# Weighing substitutions in a minibinder against a Clostridium acetyltransferase

The surface this binder covers on its target, an acetyltransferase from Clostridium, consists mostly of loops and helical segments, with a little strand. It mixes acidic and basic side chains with rings and exposed backbone.

Target sequence: MNLRLAKEKDLNFIIEMITIVKKHMIENDNDQWDEEYPDMETLRRDIINEDLYTIIEENDCMAIIAINKDQAPEYKNVQWKLDDKSPLVVHRLAVNPKFQGKGVAKTIMSFVDEKAKEQNCKSIRLDTYSKNKVAINLYERLGYSIVGEVYFRGKELPFKCFEKIVENFVC

Starting minibinder, 74 residues: VSARADPLRIARRYAEHFIRFLERGATTIRASNDRNVIRIFKQLLRERDYEFEEEKIEDRFGEYVVVRARKRRR

Predicted starting complex, target first:
């Protein structure tokens, strides 16, 4: 499994996978994603900005993740434990249900740890919807701590904000 | 079908969440530019005797509102 920057030619395979993920999330009582988000424009922008990574084998998209420095405005409302001016931020992690249970998400998040060290980030920030129990459990097992909540995208429940302090800055 | 998801109830929940941040010492709130959320938030600020200023911003994060608030002095 080789995580690489996504290219524009990958977009259709990625969209097909995201459609499957959205359906599976709804079937598991998780309406975090919907018809409006993430959409093709969001993913295309991630590709153009060289933020989107993917695993695609034989025209089958296994997973995506977007990684950059962009923080939603609501992140400023959160009392992060570390005052990090330039954290690494994770967006839009998705694993094709066809490939779940094979450690794909854990492998991708190890790549995130390497990126954070490479860029001298003090922390990694992300959020996930309160109903996304799979993601919450994953992040907690990987050493992330819940540090706050934000409400956005019109969702009734909050998104849990997670922070991981990069090991070179753990005290 | 939609009786469960009242947009005004959701908007009030968002606004009350912002008030809780201010009550805990925050002075600046960043919120998505949702008409109902911002209207109710401003109503709650007035009811609680806050002075506030708002600024609409559009940038790479989309449209959002920055509200700077503090308790009114006597």
């Amino acid at each position: 499994m080789n995580l690489r920057l996504a290219k524009e030619k990958d977009l259709n395979f990625i969209i097909e996978m995201i459609t499957i993920v959205k359906k599976h999330m709804i079937e598991n009582d998780n309406d975090q994603w919907d018809e409006e988000y993430p959409d093709m424009e969001t993913l295309r922008r991630d590709i153009i900005n060289e933020d989107l990574y993917t695993i695609i084998e034989e025209n089958d998209c296994m997973a995506i993740i977007a990684i950059n420095k962009d923080q939603a405005p609501e992140y400023k409302n959160v009392q992060w434990k570390l005052d990090d001016k330039s954290p690494l931020v994770v967006h839009r992690l998705a694993v094709n249900p066809k490939f779940q249970g094979k450690g794909v998400a854990k492998t991708i998040m190890s790549f995130v740890d390497e990126k954070a060290k490479e860029q001298n980030c003090k922390s990694i920030r992300l959020d996930t919807y309160s109903k996304n129990k799979v993601a919450i459990n994953l992040y907690e097992r990987l050493g992330y701590s819940i540090v706050g909540e934000v409400y956005f995208r019109g969702k009734e429940l909050p998104f849990k904000c997670f922070e991981k302090i990069v090991e070179n800055f753990v005290c | 079908v939609s009786a469960r998801a009242d947009p005004l109830r959701i908007a009030r929940r968002y606004a009350e969440h912002f008030i809780r941040f201010l009550e805990r010492g925050a002075t600046t709130i960043r919120a998505s530019n949702d008409r109902n959320v911002i209207r109710i938030f401003k109503q709650l600020l007035r009811e609680r005797d806050y002075e506030f200023e708002e600024e609409k911003i559009e940038d790479r994060f989309g449209e959002y509102v920055v509200v700077r608030a503090r308790k009114r002095r006597r």

Every structure described here, and every gain, loss or lack of change, comes from computation rather than measurement. Each step makes one substitution in the baseline, the best design so far. The starting design cannot be placed reliably on the target, so its contacts are unknown.

## Step 1: Ile29Leu

Ile29 lies in the binder's first strand. What happens when its isomer leucine takes over?

Prediction: Predicted affinity is lower, and isoleucine stays. The variant has no dependable placement either, but leucine's weaker preference for strands may matter.

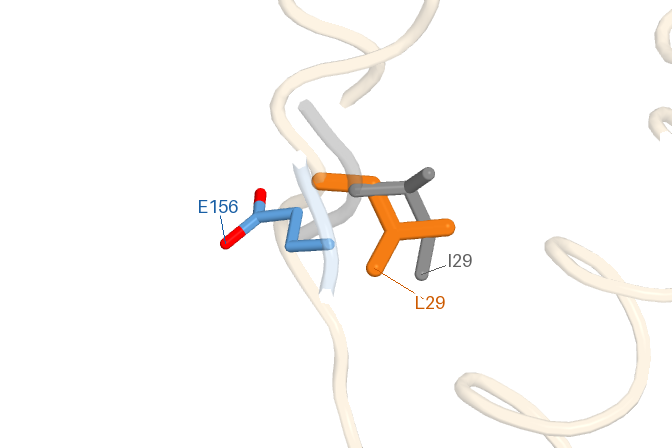
Ile29Leu near target Glu156, with the old binder laid onto the new pose, the old side chain gray, the new one orange and the target blue. Each close-up shows one of several predicted models, with close polar atoms joined by dashes; the description keeps to bonds found in a majority of the models.

## Step 2: Ser32Thr

In the same strand, what comes of keeping the hydroxyl of Ser32 and adding threonine's methyl group?

Prediction: A predicted loss, so serine remains. Threonine generally suits strands, and no trustworthy contacts explain the result.

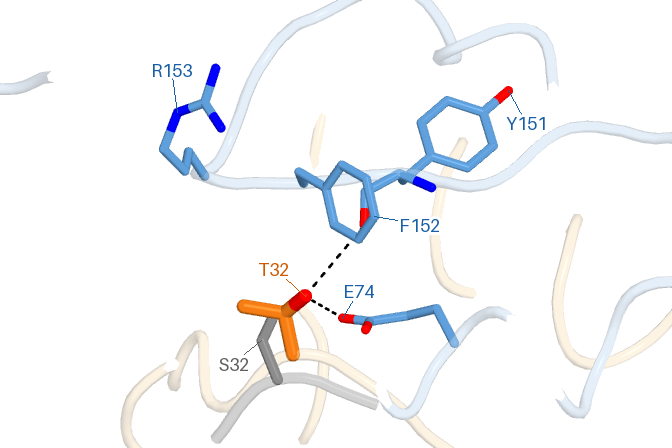
Ser32Thr with target Glu74, Tyr151, Phe152 and Arg153.

## Step 3: Phe18Glu

How does the binder's first helix respond when aromatic Phe18 becomes an acidic glutamate?

Prediction: The variant has lower predicted affinity and is set aside. Its position is uncertain, though a charge replacing a hydrophobic ring could disturb the binder's own packing.

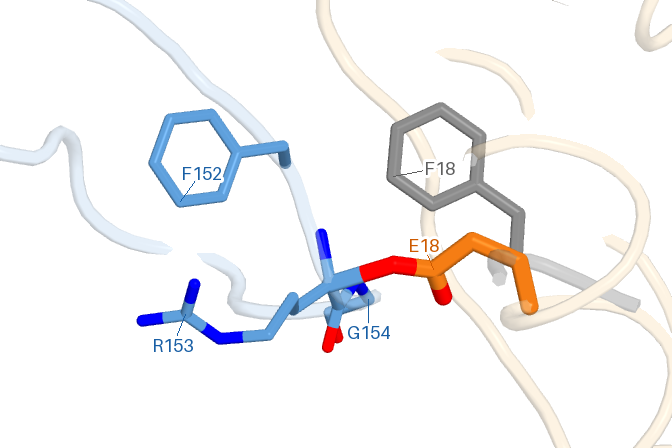
Phe18Glu near target Phe152, Arg153 and Gly154, with the old binder overlaid on the new pose.

## Step 4: Arg24Lys

Further along that helix, does it matter whether Arg24 or a lysine supplies the positive charge?

Prediction: Predicted affinity is essentially unchanged, and the baseline keeps arginine. The two may be interchangeable here, although the interface remains unresolved.

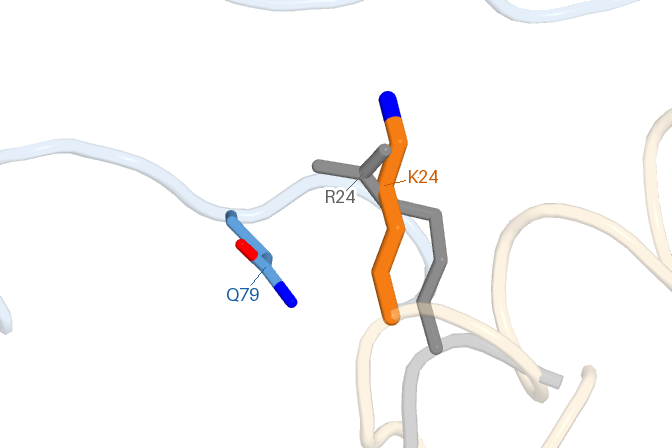
Arg24Lys with target Gln79.

## Step 5: Tyr14Leu

Tyr14 also belongs to the binder's first helix. What if it becomes leucine, hydrophobic and comfortable in helices?

Prediction: The result is a predicted loss, so tyrosine stays. No contacts can be assigned, but hydrophobicity alone seems insufficient.

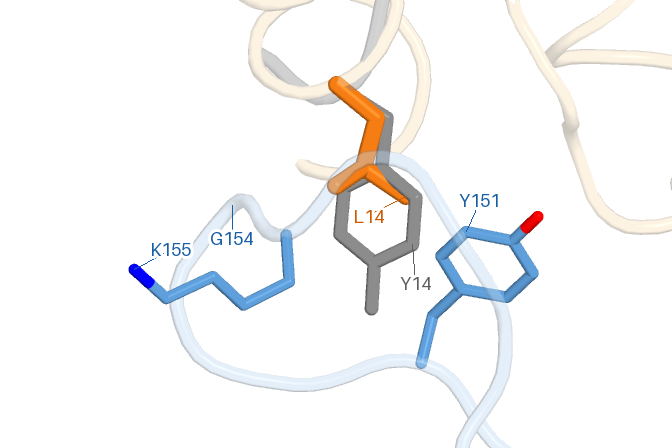
Tyr14Leu near target Tyr151, Gly154 and Lys155, with the old binder overlaid on the new pose.

## Step 6: Tyr14Arg

How does arginine, with its flat, charged, hydrogen-bonding tip, compare with binder Tyr14?

Prediction: Predicted affinity is lower, and the baseline stands. The binding geometry is unclear; perhaps a flexible chain cannot stand in for a rigid ring.

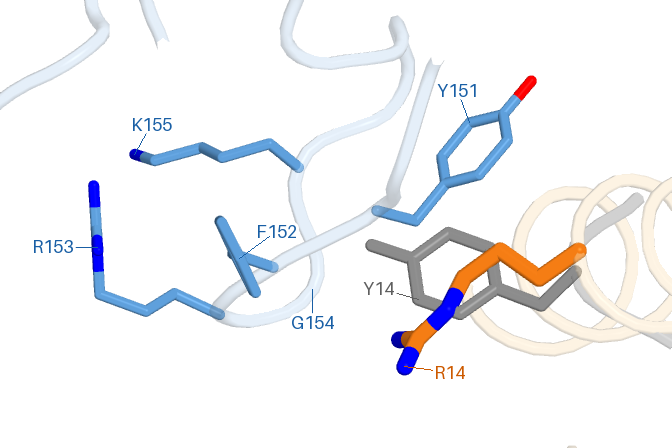
Tyr14Arg with target Tyr151 through Lys155.

## Step 7: Ala31Arg

What follows when little Ala31, in the binder's first strand, grows into a long, charged arginine?

Prediction: A predicted loss leaves alanine in place. Crowding within the binder is one possibility, with no reliable complex to check it against.

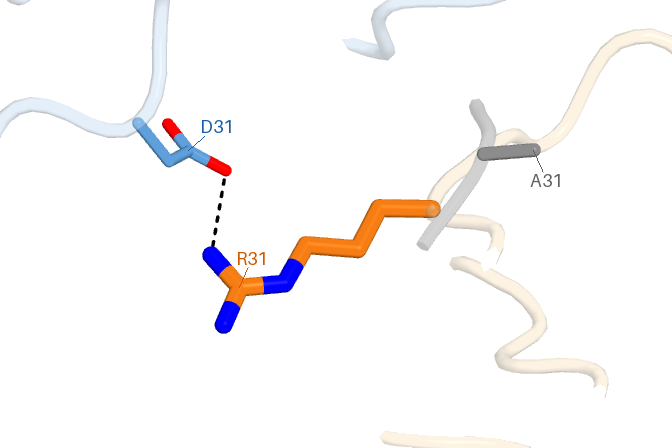
Ala31Arg near target Asp31, with the old binder overlaid on the new pose.

## Step 8: Tyr14Gln

Back in the first helix, what does glutamine's neutral, polar amide do in place of binder Tyr14?

Prediction: It gives lower predicted affinity and is dropped. Contacts remain unknown, but losses with leucine, arginine and glutamine suggest that tyrosine's ring, its hydroxyl or both matter.

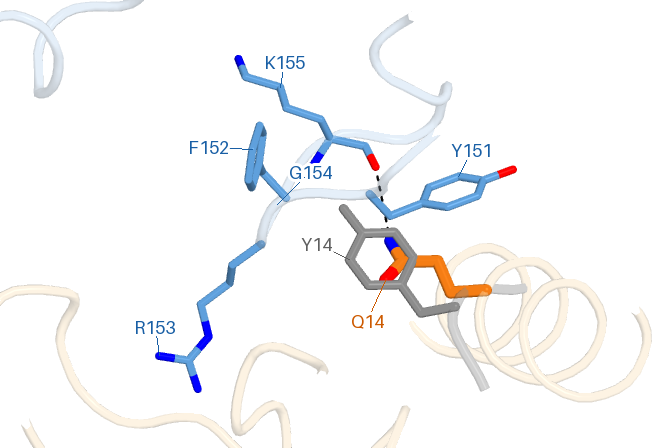
Tyr14Gln with target Tyr151 through Lys155.

## Step 9: Arg60Tyr

Arg60 sits in a binder loop. What is the effect of trading its charge for tyrosine's ring?

Prediction: Arginine stays, as the trade brings a predicted loss. A positive charge may suit the target's acidic residues, though neither design is placed well enough to show this.

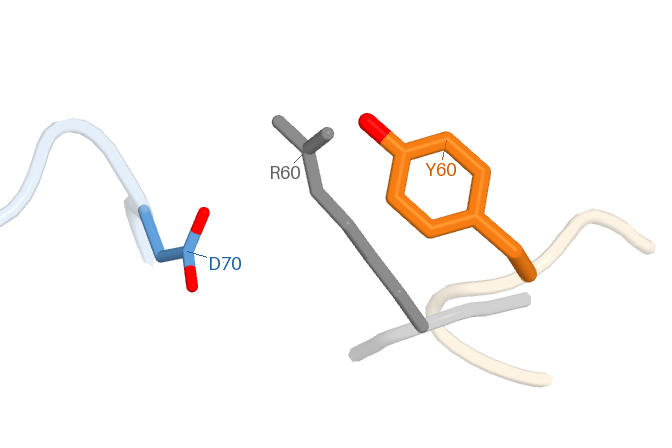
Arg60Tyr with target Asp70.

## Step 10: Ile10Gln

Early in the binder's first helix, what if hydrophobic Ile10 becomes polar glutamine?

Prediction: Predicted affinity is lower, so isoleucine is retained. With the interface undefined, lost nonpolar packing is only a guess.

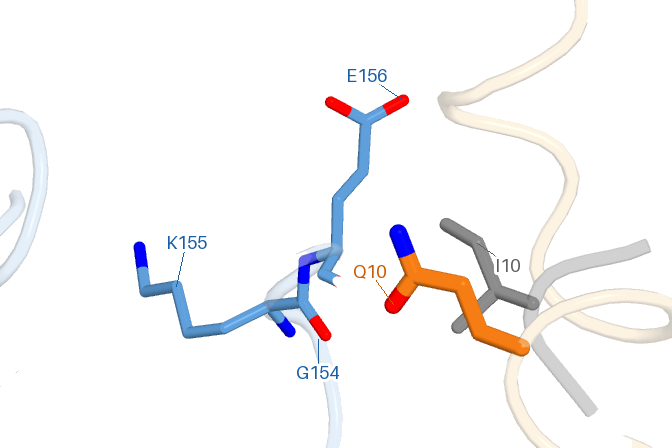
Ile10Gln with target Gly154, Lys155 and Glu156.

## Step 11: His17Phe

His17 gives the same helix a small polar ring. How does phenylalanine's larger, nonpolar ring fare?

Prediction: It yields a predicted loss, and histidine remains. Ring size or polarity could be responsible, but there are no credible contacts to consult.

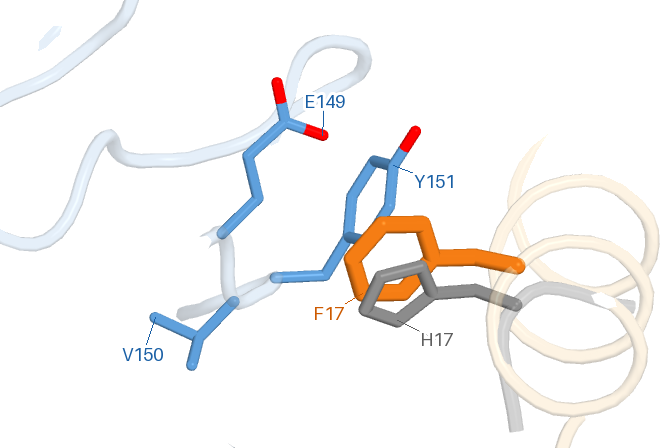
His17Phe with target Glu149, Val150 and Tyr151.

## Step 12: Ile10Arg

What changes when binder Ile10 gives way to arginine, with its longer reach and positive charge?

Prediction: The baseline holds, since predicted affinity is lower. Placement is still doubtful, but both replacements at this helix position suggest a preference for a compact hydrophobic residue.

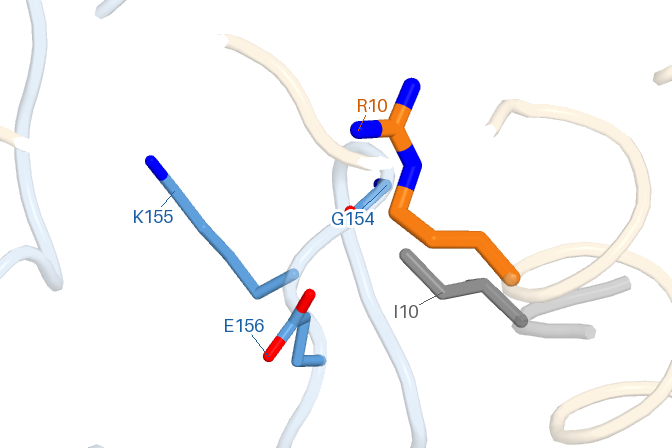
Ile10Arg with target Gly154, Lys155 and Glu156.

## Step 13: Arg30Tyr

Arg30, in the binder's first strand, has no known target partner. What does tyrosine do here?

Prediction: Predicted affinity is much higher, and this variant becomes the baseline. The binder now adopts a well-defined position, with Tyr30 resting against target Lys76 and Asn77 and making a backbone hydrogen bond to Asn77. The ring probably offers a broad packing surface while removing a positive charge near Lys76. The backbone bond needs no particular side chain and may follow from the better fit.

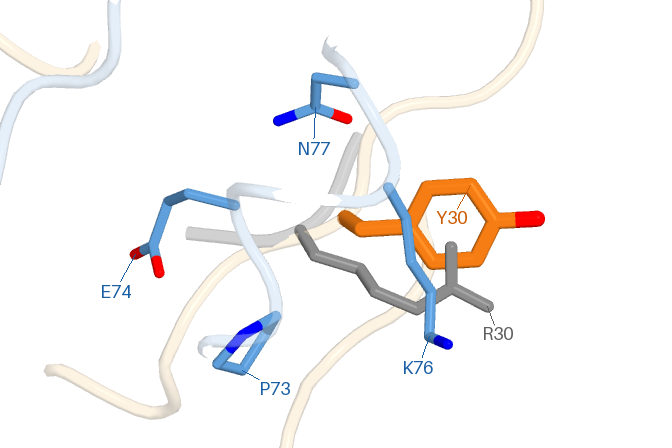
Arg30Tyr with target Pro73, Glu74, Lys76 and Asn77.

## Step 14: Phe21Leu

Phe21, in the binder's first helix, lies against target Asn77. How does the smaller leucine compare?

Prediction: A predicted gain carries Leu21 into the baseline. It touches the same asparagine, so the contacts do not explain the difference. Leucine may simply fit the space or the helix more comfortably.

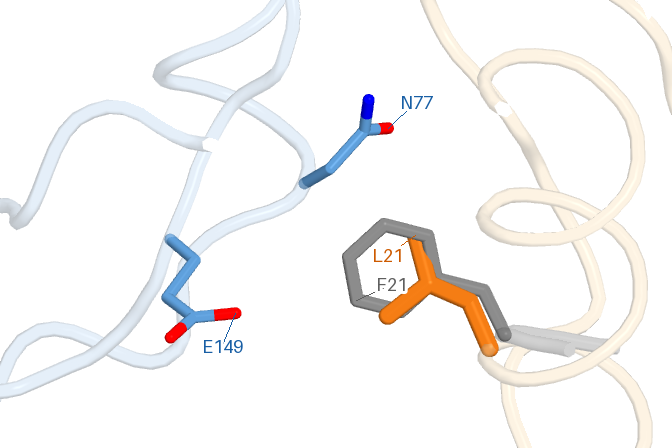
Phe21Leu with target Asn77 and Glu149.

## Step 15: His17Tyr

One helical turn away, binder His17 leans on target Tyr151. What comes of a tyrosine at position 17?

Prediction: Predicted affinity is lower, and histidine stays. Tyr17 still meets Tyr151 and adds a hydrogen bond to the backbone of target Glu149. Binder Ile10 gains contact with target Glu156, and binder Arg60 forms a salt bridge with target Asp70, while binder Ser32 loses its backbone hydrogen bond to target Glu74.

These changes do not readily explain the loss. Since phenylalanine also fares worse, the position may prefer histidine's smaller ring.

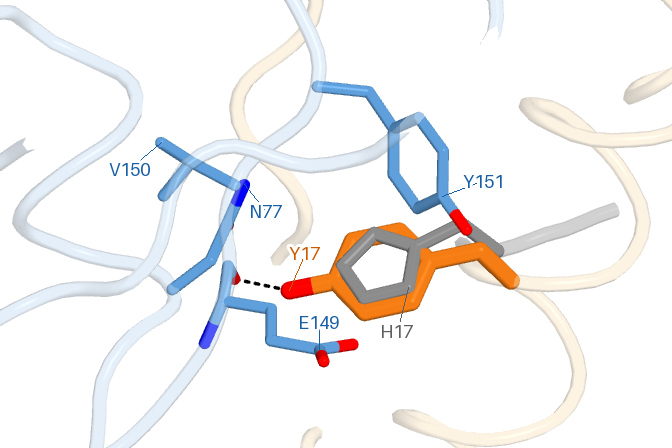
His17Tyr with target Asn77, Glu149, Val150 and Tyr151.

## Step 16: Asp59Ser

Asp59, in a binder loop, makes no consistent contact with the target. What happens with a small, neutral serine?

Prediction: Predicted affinity is higher, and Ser59 joins the baseline. It only grazes target Pro73, but the interface shifts elsewhere. Binder Ile10 meets target Glu156, binder His17 hydrogen-bonds to the backbone of target Glu149, and binder Tyr30 exchanges packing against target Asn77 for Pro73. Binder Tyr14 stops packing against target Phe152, and the backbone bond from binder Ser32 to target Glu74 disappears.

Removing a negative charge may ease the loop's approach to target Asp70 and Glu74, although a change in loop shape is also plausible.

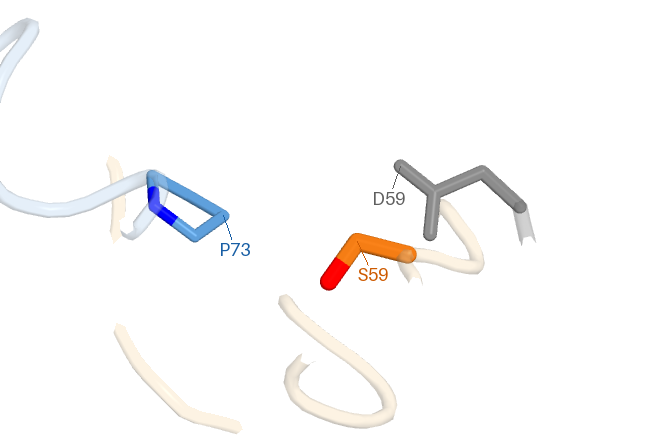
Asp59Ser with target Pro73.

## Step 17: Tyr64Phe

Tyr64, in the binder's third strand, sits against target Pro73 and Glu74 and hydrogen-bonds to Glu74. What if phenylalanine keeps the ring without the hydroxyl?

Prediction: A large predicted loss follows, so tyrosine stays. The variant no longer settles convincingly on the target. Because only the hydroxyl is removed, its bond to Glu74 likely helps anchor the binder.

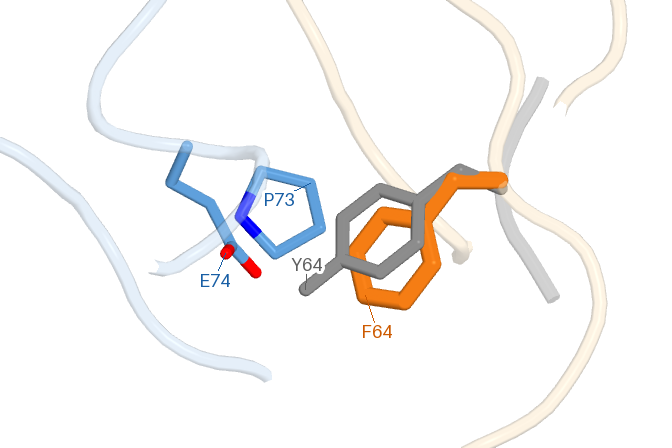
Tyr64Phe with target Pro73 and Glu74.

## The resulting design: Arg30Tyr/Phe21Leu/Asp59Ser

The best design in the series is: VSARADPLRIARRYAEHFIRLLERGATTIYASNDRNVIRIFKQLLRERDYEFEEEKIESRFGEYVVVRARKRRR

Its predicted affinity is much higher than that of the start, and its interface is modelled with confidence.

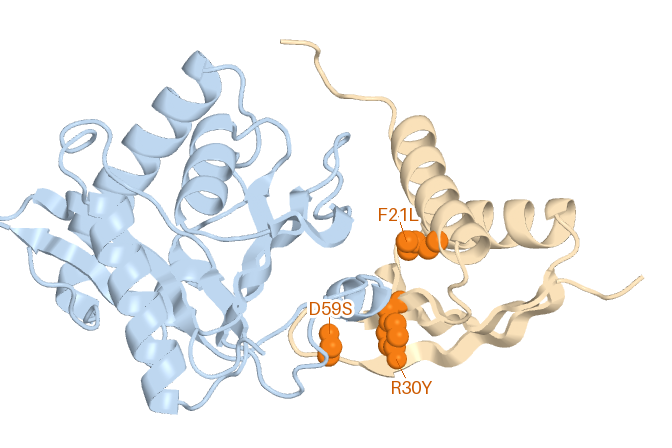
The whole final complex, with the target pale blue, the binder pale orange and the side chains of Arg30Tyr/Phe21Leu/Asp59Ser as orange spheres.

## What this target wants from a binder

The predictions favor a binder that spans two stretches of the target. Along target Glu149 to Glu156, the binder's first helix supplies Arg9 and Arg13 for salt bridges to Glu156, with hydrophobic Ile10 packed alongside. Binder Tyr14 lies against target Tyr151, Gly154 and Lys155 and hydrogen-bonds to that loop's backbone, while the small polar ring of binder His17 meets target Glu149 and Tyr151.

Along target Asp70 to Asn77, they favor tyrosine at binder position 30, leucine at 21 and a small neutral residue at 59. Binder Arg60 pairs with target Asp70, the ring of binder Phe61 covers target Asp70 through Pro73, and binder Tyr64 offers its hydroxyl to target Glu74. Binder positions 9, 13 and 61 are never varied, so their roles rest on modelled contacts alone.

The predictions argue most strongly against removing the hydroxyl at binder position 64 or keeping arginine at 30. They also disfavor larger rings at 17 and 21, long polar side chains at 10, nonaromatic residues at 14, tyrosine at 60, and the replacements tried at 18, 29, 31 and 32.